The target was a bee-milk protein from Myrmicinae ants, possibly a single domain of it. Its site combined an aromatic-rich helical segment with neighboring strands and loops, and the binder was a 124-residue nanobody.

Target sequence: MKYFLLVISVLSMGTTSLSQMRVEYEWKYFDLLWDSPKQRQDAIDSGTYDPKGAFLFDVDKALDGRVFITAVRDKGIPVSVLTVSDKHGESGPLLRPYPDWSWYKDDCKGITGGVYNLEIKCNHLFIVDGGRIGENQLCLPQLLIFDLSTDKLVKRVTVPIEIAHNKTRIGLIASNFVHLPNCRNVKNEAIELVAHDSRFKFLSGMKVRNGELLALSNQYYQHLENSLDISKINFRVFSMPITQIEKNTRCFSSCSN

Starting nanobody: QVQLQESGGGLVQPGGSLRLSCAASGRTFSITALGWFRQAPGKGREFVASINVAGGITDYTDSVKGRFTISRDNAKNTMYLQMNNLKPEDTATYYCARGFMFLDTRIAENYHHWGQGTQVTVSS

A model of the two together, with the target as the first chain:
């Protein structure tokens, strides 16, 4: 089996202009569909929500058009799995906790830890809840599978902590690669630069869904530094039609003919 | 702002030992990679060892396998390099670095945060 790695780069190409990606969504910081202004203010006052703590990581798109986003939980980040709502705040589009707020009670019965990656396959959402908020391991890691037609949990598999610590690739954690069709004249690694955009910061999640490449850009190193500037755009969801990728690469040009 | 600070370098005779420390500031995530690189005079930086923050996955360049051990104390946010049976060829400035585990951890360009370096000199 041959793998093709798509590389999206911030590096400028000297002799060839590459296509920019469309921006689907952008945020200064993440903000949520709160049940009330009081809920939001109470979360700020208690430290369970801090806009400067935002760390969005992965994106995928369901067949019904919902866009799913993950957040890596640390102090100040109260949720891990989100959908983009049609409502807007000062930060950007408001995010809706998935499945709903009752799943985020930090009692090991719902979703407690951060979620790095997610995957949608056969209209089911696969996530790994690490059970960890920042450095604090509160709950056992678990694989959760939701049926997106009903938004109900259909499977929960708890992972013993000893196994989770020794196996960093358990489940769906490392699903950032895009597979392309095998094509003629492929050289070693078959790596091609397919897009460049000056707005890319750190690309942490990518998917090919419904004929589009989706990519999430965040500020991974600024988050590590505790230096995120919430007056600026820090997160973007980009898209590009897959047919545009096929036209712009040697591999697809060769295979199409 | 300083994100990584090395310590523990010095002068040692061949066959001796040193333990380098790299204190990190800021946040740490399970997908964060930590690495040691070294640079001898007149040469480029070369990979020495790496560890992922989630633990359990280590990597070493061939010339240090069996002599060097990389480790991390998560509570102190500190990475260590235990260097045993040191040789004159190990003389270099040693740098710690912080990056992302899903990139090739042997490639210096894949690391964004760097310490200022600590000198290790092995001479008789």
């Amino acid at each position: 089996m041959k793998y093709f790695l798509l590389v999206i780069s911030v590096l400028s190409m000297g002799t060839t202009s590459l296509s920019q990606m469309r921006v689907e969504y952008e945020w200064k910081y993440f903000d949520l569909l709160w049940d009330s202004p009081k809920q939001r203010q109470d979360a700020i006052d208690s430290g369970t929500y801090d806009p400067k703590g935002a760390f969005l990581f992965d994106v995928d798109k369901a067949l019904d058009g919902r866009v799913f986003i993950t957040a890596v939980r640390d102090k100040g980040i109260p949720v891990s799995v989100l959908t983009v709502s049609d409502k807007h705040g000062e930060s950007g589009p408001l995010l809706r906790p998935y499945p709903d707020w009752s799943w985020y009670k930090d009692d090991c019965k719902g979703i407690t830890g951060g979620v790095y990656n997610l995957e949608i396959k056969c209209n089911h959402l696969f996530i790994v809840d690490g059970g960890r908020i920042g450095e604090n391991q509160l709950c056992l890691p678990q694989l959760l599978i939701f049926d997106l037609s009903t938004d109900k949990l259909v499977k929960r598999v708890t992972v013993p902590i000893e196994i989770a610590h020794n196996k960093t690739r358990i489940g769906l954690i490392a699903s950032n690669f895009v597979h392309l069709p095998n094509c003629r004249n492929v050289k070693n690694e078959a790596i091609e630069l397919v897009a460049h955009d000056s707005r890319f910061k750190f690309l942490s999640g990518m998917k090919v869904r419904n004929g589009e490449l989706l990519a999430l850009s965040n500020q991974y190193y600024q988050h590590l530094e505790n230096s995120l500037d919430i007056s600026k755009i820090n997160f973007r969801v980009f898209s590009m039609p897959i047919t545009q990728i096929e036209k712009n690469t040697r591999c697809f040009s060769s295979c199409s003919n | 702002q300083v994100q990584l600070q090395e310590s523990g370098g010095g002068l040692v005779q061949p066959g001796g030992s040193l333990r380098l420390s790299c204190a990190a500031s800021g946040r740490t995530f399970s997908i964060t990679a930590l690495g040691w690189f070294r640079q001898a005079p007149g040469k480029g930086r070369e990979f020495v060892a790496s560890i992922n923050v989630a633990g359990g996955i280590t990597d070493y360049t061939d010339s240090v396998k069996g002599r060097f051990t990389i480790s991390r104390d998560n509570a102190k946010n500190t990475m260590y390099l235990q260097m045993n049976n040191l040789k004159p060829e190990d003389t270099a400035t040693y740098y710690c670095a912080r990056g992302f585990m899903f990139l090739d951890t042997r490639i210096a360009e894949n690391y964004h945060h760097w310490g200022q370096g600590t000198q290790v000199t092995v001479s008789s």

Numbering runs sequentially along each chain rather than by an antibody scheme, and all substitutions were in the nanobody. Every structure and outcome here reflects a computed prediction of the interface, not a laboratory measurement. Each variant was built from, and compared with, the best design so far, called the incumbent.

## Variant 1: H112G

H112G removed a CDR3 side chain that rested against target Y221. The variant ranked far lower and could not be placed reliably on the target. Lost ring packing or added flexibility may have mattered, at least in this sequence background.

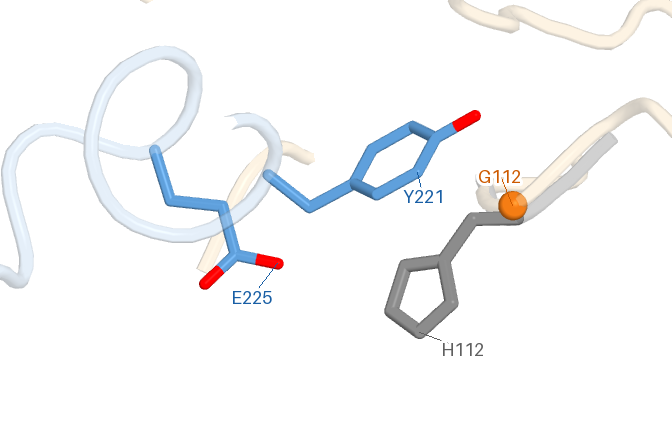
H112G overlaid on the incumbent's pose near target Y221 and E225, with the old side chain gray, the new residue orange and the target blue. Throughout, dashed lines are the polar contacts of just the one model drawn; the text follows the consensus of the predictions, so the two can differ.

## Variant 2: F100L, M101Y, H113I

In CDR3, F100 touched target F57, F202 and Y220, while M101 had no steady partner. Binder H113 lay against target Y221 and L224 and hydrogen-bonded to E225. Replacing all three was expected to give a much weaker binder. No dependable pose emerged; losing an aromatic ring or the hydrogen bond could have contributed.

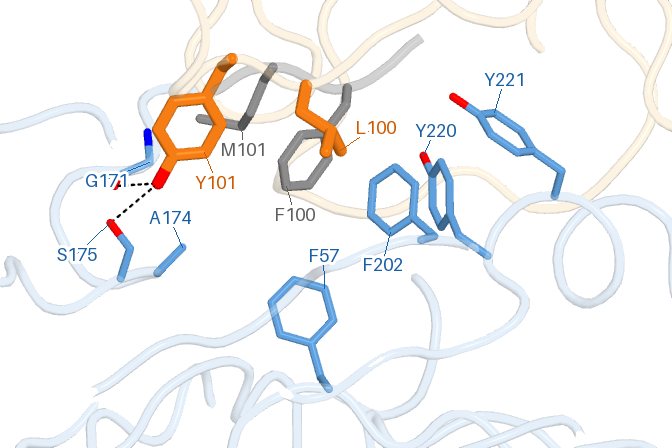
F100L and M101Y with target F57, F202, Y220 and Y221.

## Variant 3: F29L, N52S, G99L

F29 in CDR1 nestled among target F55, V72, H223 and L224. N52 in CDR2 made no lasting contact, and the backbone of G99 in CDR3 hydrogen-bonded to target Y220. This combination ranked far lower, with its placement uncertain. Leucine may have underfilled the first site or crowded the last, but the effects were not separated.

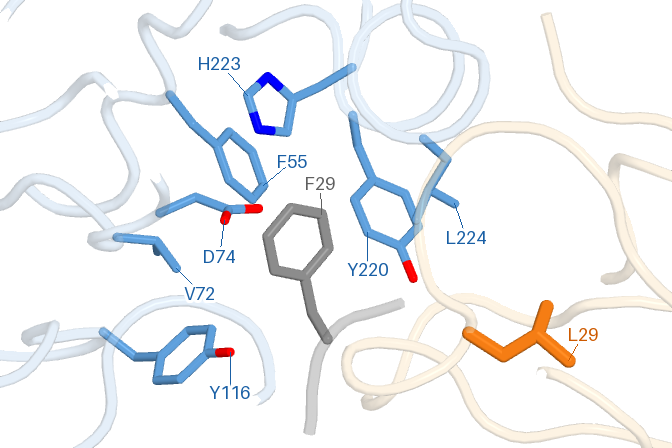
F29L overlaid on the incumbent's pose among target F55, V72, H223 and L224.

## Variant 4: G99P

G99P changed only the glycine bonded to target Y220. A much weaker binder was predicted, without a reliable pose. Proline lacks a backbone amide hydrogen and restricts backbone angles, either of which could have disturbed this part of CDR3.

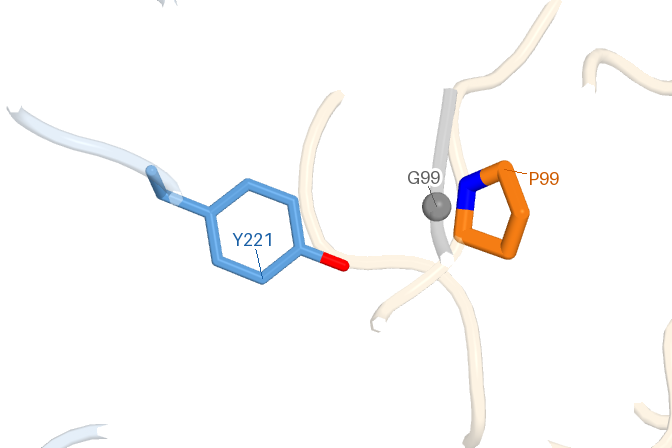
G99P overlaid on the incumbent's pose beside target Y221.

## Variant 5: G55Q

G55Q added a side chain at a CDR2 position with no consistent target contact. It ranked lower, and its pose was uncertain. Contacts did not explain this, although the loop may have needed glycine's flexibility.

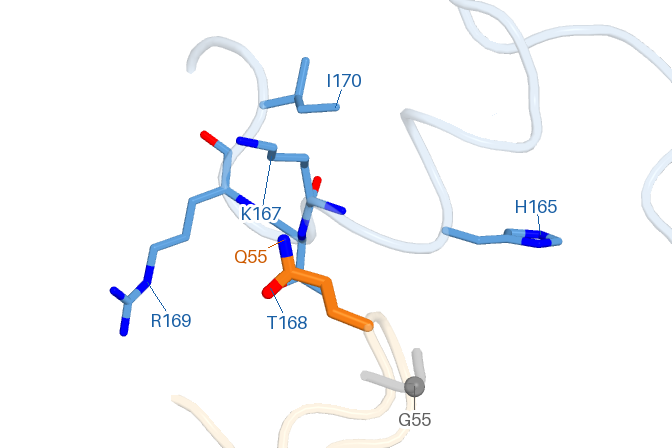
G55Q overlaid on the incumbent's pose near target K167, T168 and R169.

## Variant 6: G26N, S30W, I57S

In CDR1, G26 grazed target L224 and N226, and S30 hydrogen-bonded to target Y116. I57 in CDR2 had no regular partner. The variant ranked far below the incumbent and had no convincing placement. Exchanging a small hydroxyl for tryptophan's bulk was one possible cause.

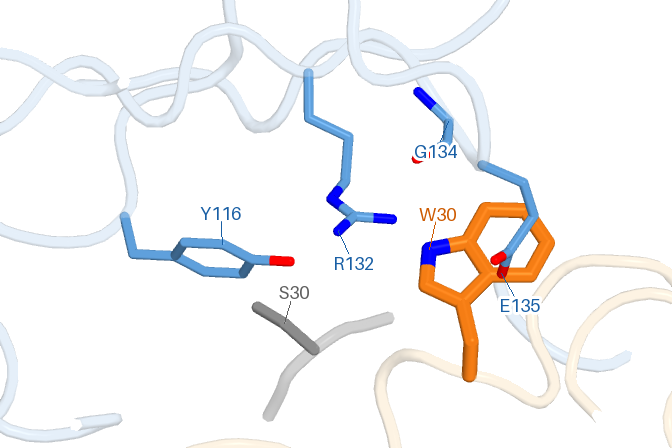
S30W overlaid on the incumbent's pose near target Y116, R132, G134 and E135.

## Variant 7: A54V, I57S, H112G

In CDR2, A54 touched target T168 and I57 lacked a steady contact; in CDR3, H112 leaned on target Y221. Together, the substitutions ranked higher, and all three were carried forward.

Binder V54 still touched target T168, S57 remained unengaged, and G112 formed a backbone hydrogen bond with target Y221. Since H112G alone had ranked far lower, its effect apparently depended on one or both CDR2 substitutions. The contacts did not show how.

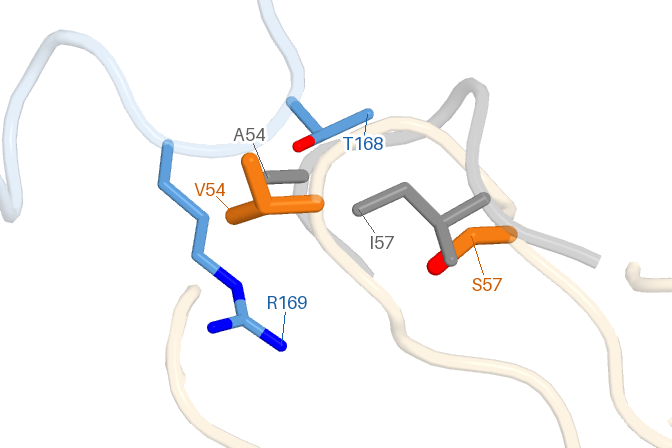
A54V and I57S with target T168 and R169.

## Variant 8: L103M

L103M altered a CDR3 residue that touched target L6, near the chain's start. The variant was expected to be a stronger binder and became the incumbent.

M103 instead met target F202, one of the aromatic residues contacting binder F100. Elsewhere, binder I31 gained packing against target F55 and F57 and a backbone hydrogen bond to Y220, while binder S30 lost a hydrogen bond to target Y116. Flexible, unbranched methionine may have fitted the aromatic patch better and let CDR1 settle against it.

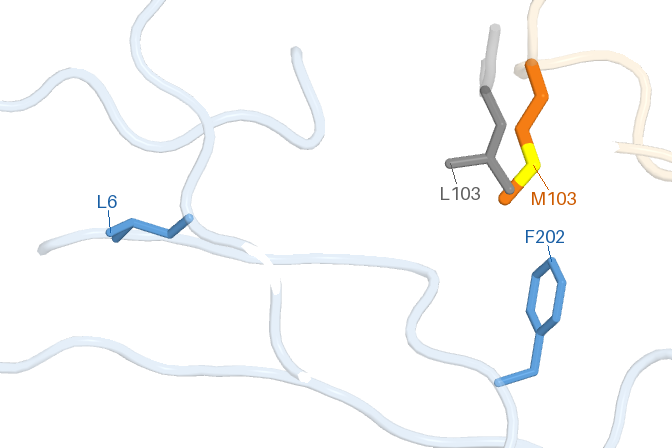
L103M with target L6 and F202.

## Variant 9: R27G, S30Y, N52D

R27 in CDR1 lay along target H223 and L224, hydrogen-bonding to both backbones and to N226. Binder S30 now touched target G134, and binder N52 had no stable partner. The variant ranked far lower.

It adopted a different pose, in which Y30 contacted target R132, G134 and E135 and hydrogen-bonded to the G134 backbone. Neither G27 nor D52 engaged the target steadily. The tyrosine's contacts may not have compensated for losing the arginine's network.

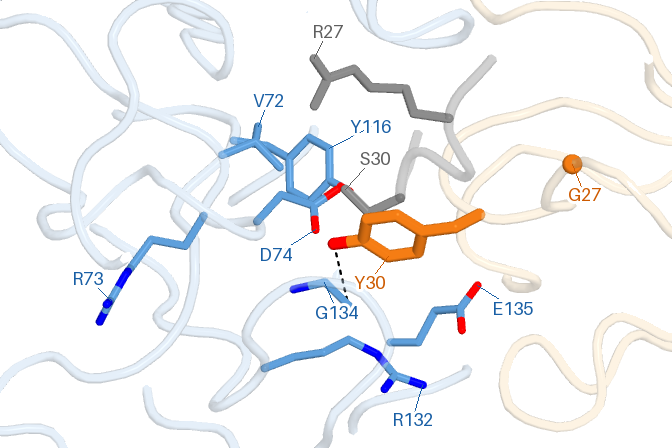
S30Y and R27G with target D74, Y116, R132, G134 and E135.

## Variant 10: G26S, I31R, M101T

Binder G26 brushed target L224 and E225, and binder M101 had no persistent contact. I31 in CDR1 sat among target F55, F57, V72, Y116 and Y220. These substitutions gave a much weaker predicted binder, with no trustworthy pose. Placing a charge in that hydrophobic cluster was a plausible cause, though I31R was not tested alone.

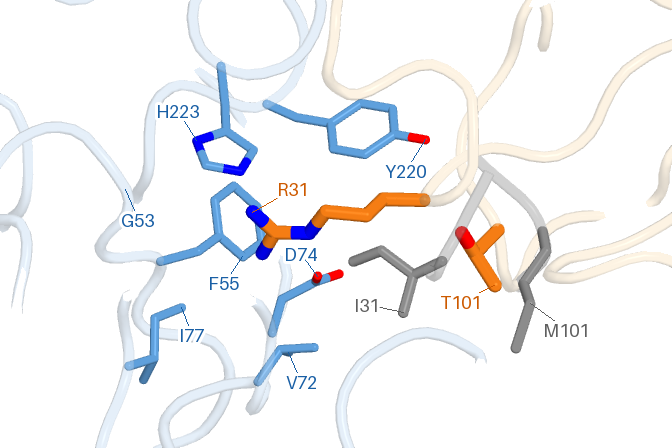
I31R and M101T overlaid on the incumbent's pose with target F55, V72, D74 and Y220.

## Variant 11: G112N

G112N replaced the CDR3 glycine whose backbone bonded to target Y221. It ranked far lower, leaving the new contacts uncertain. Histidine had been accommodated here in the starting design, so any need for glycine's size or flexibility probably belonged to the incumbent's loop arrangement.

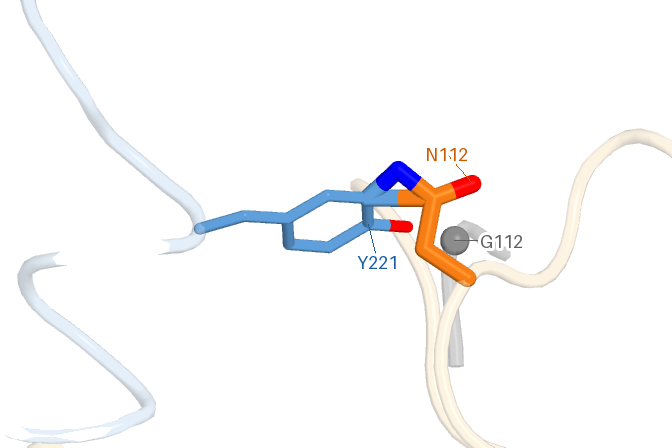
G112N beside target Y221.

## Variant 12: G56D

G56D introduced a charge at a CDR2 glycine with no steady target partner. The prediction was a much weaker binder, with no settled placement. No lost contact accounted for this; aspartate may have altered the loop's turn.

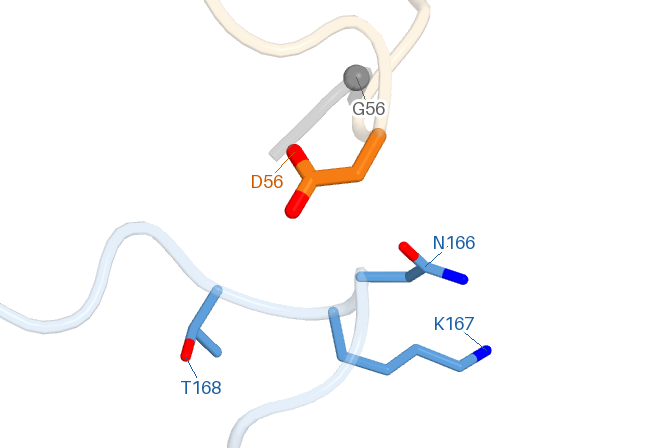
G56D overlaid on the incumbent's pose near target N166, K167 and T168.

## Variant 13: R27Q

R27Q changed only the arginine bonded to target H223, L224 and N226. The variant ranked far lower and yielded no reliable pose. Glutamine can also form hydrogen bonds, which suggested that arginine's reach or charged guanidinium group mattered.

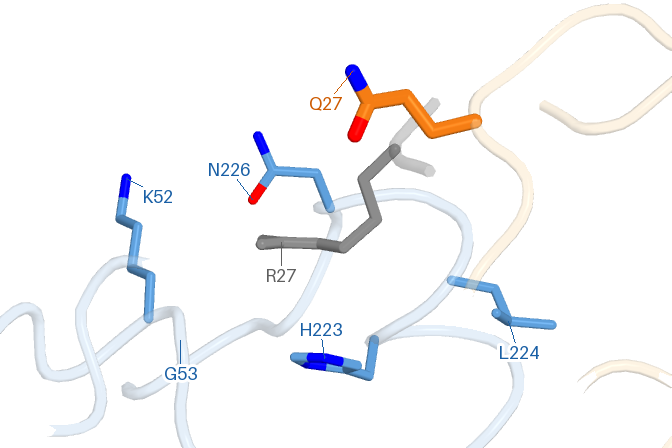
R27Q with target H223, L224 and N226.

## Variant 14: N52D, G99A, F100L

Binder N52 had no consistent contact, G99 bonded to target Y220, and F100 lay against target F57, F202 and Y220. Relative to the incumbent, this variant ranked far lower. Its pose was unresolved; crowding at position 99 or lost aromatic packing at position 100 could have been responsible.

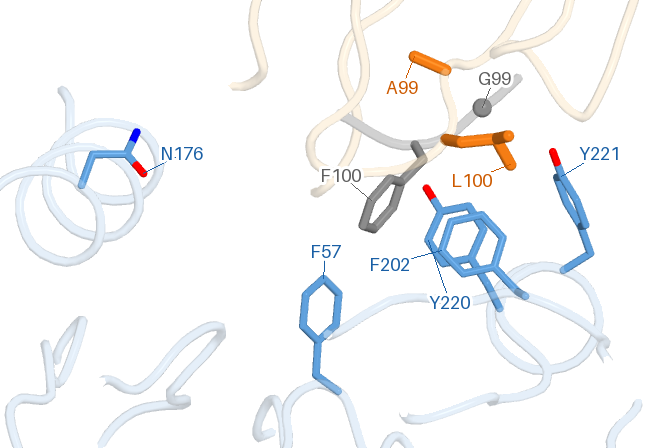
F100L and G99A with target F57, F202, Y220 and Y221.

## Final design and target preferences

Variant 8 was the best overall, carrying A54V, I57S, L103M and H112G. It ranked far higher than the starting nanobody, and its interface was predicted with moderate confidence.

Final nanobody: QVQLQESGGGLVQPGGSLRLSCAASGRTFSITALGWFRQAPGKGREFVASINVVGGSTDYTDSVKGRFTISRDNAKNTMYLQMNNLKPEDTATYYCARGFMFMDTRIAENYGHWGQGTQVTVSS

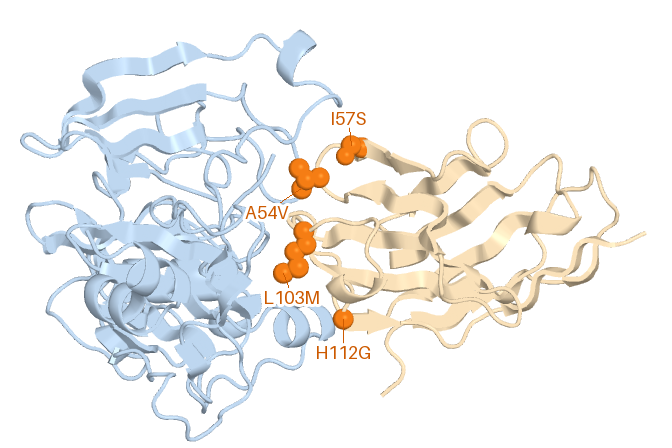
The final complex, with the target pale blue, the binder pale orange and the substituted side chains as orange spheres.

The predictions favored hydrophobic side chains over the target's aromatic surface: binder F29 and I31 against target F55, V72 and Y220, and binder F100, F102 and M103 across target F57, Y116 and F202. Along target Y220 to N226, they favored hydrogen bonds from the binder's long R27, its H113, and the backbones of G99 and G112, the last only alongside the CDR2 substitutions. In the final model, binder V54 touched target R132 and framework R72 formed a salt bridge with target E135, although neither contribution was isolated.

The predictions disfavored glutamine at binder position 27 and the tested replacements of glycines 55, 56, 99 and 112, even where these had no steady contact. On the less direct evidence of combined substitutions, they also argued against shrinking binder F29 or F100, enlarging S30, or placing a charge at position 31.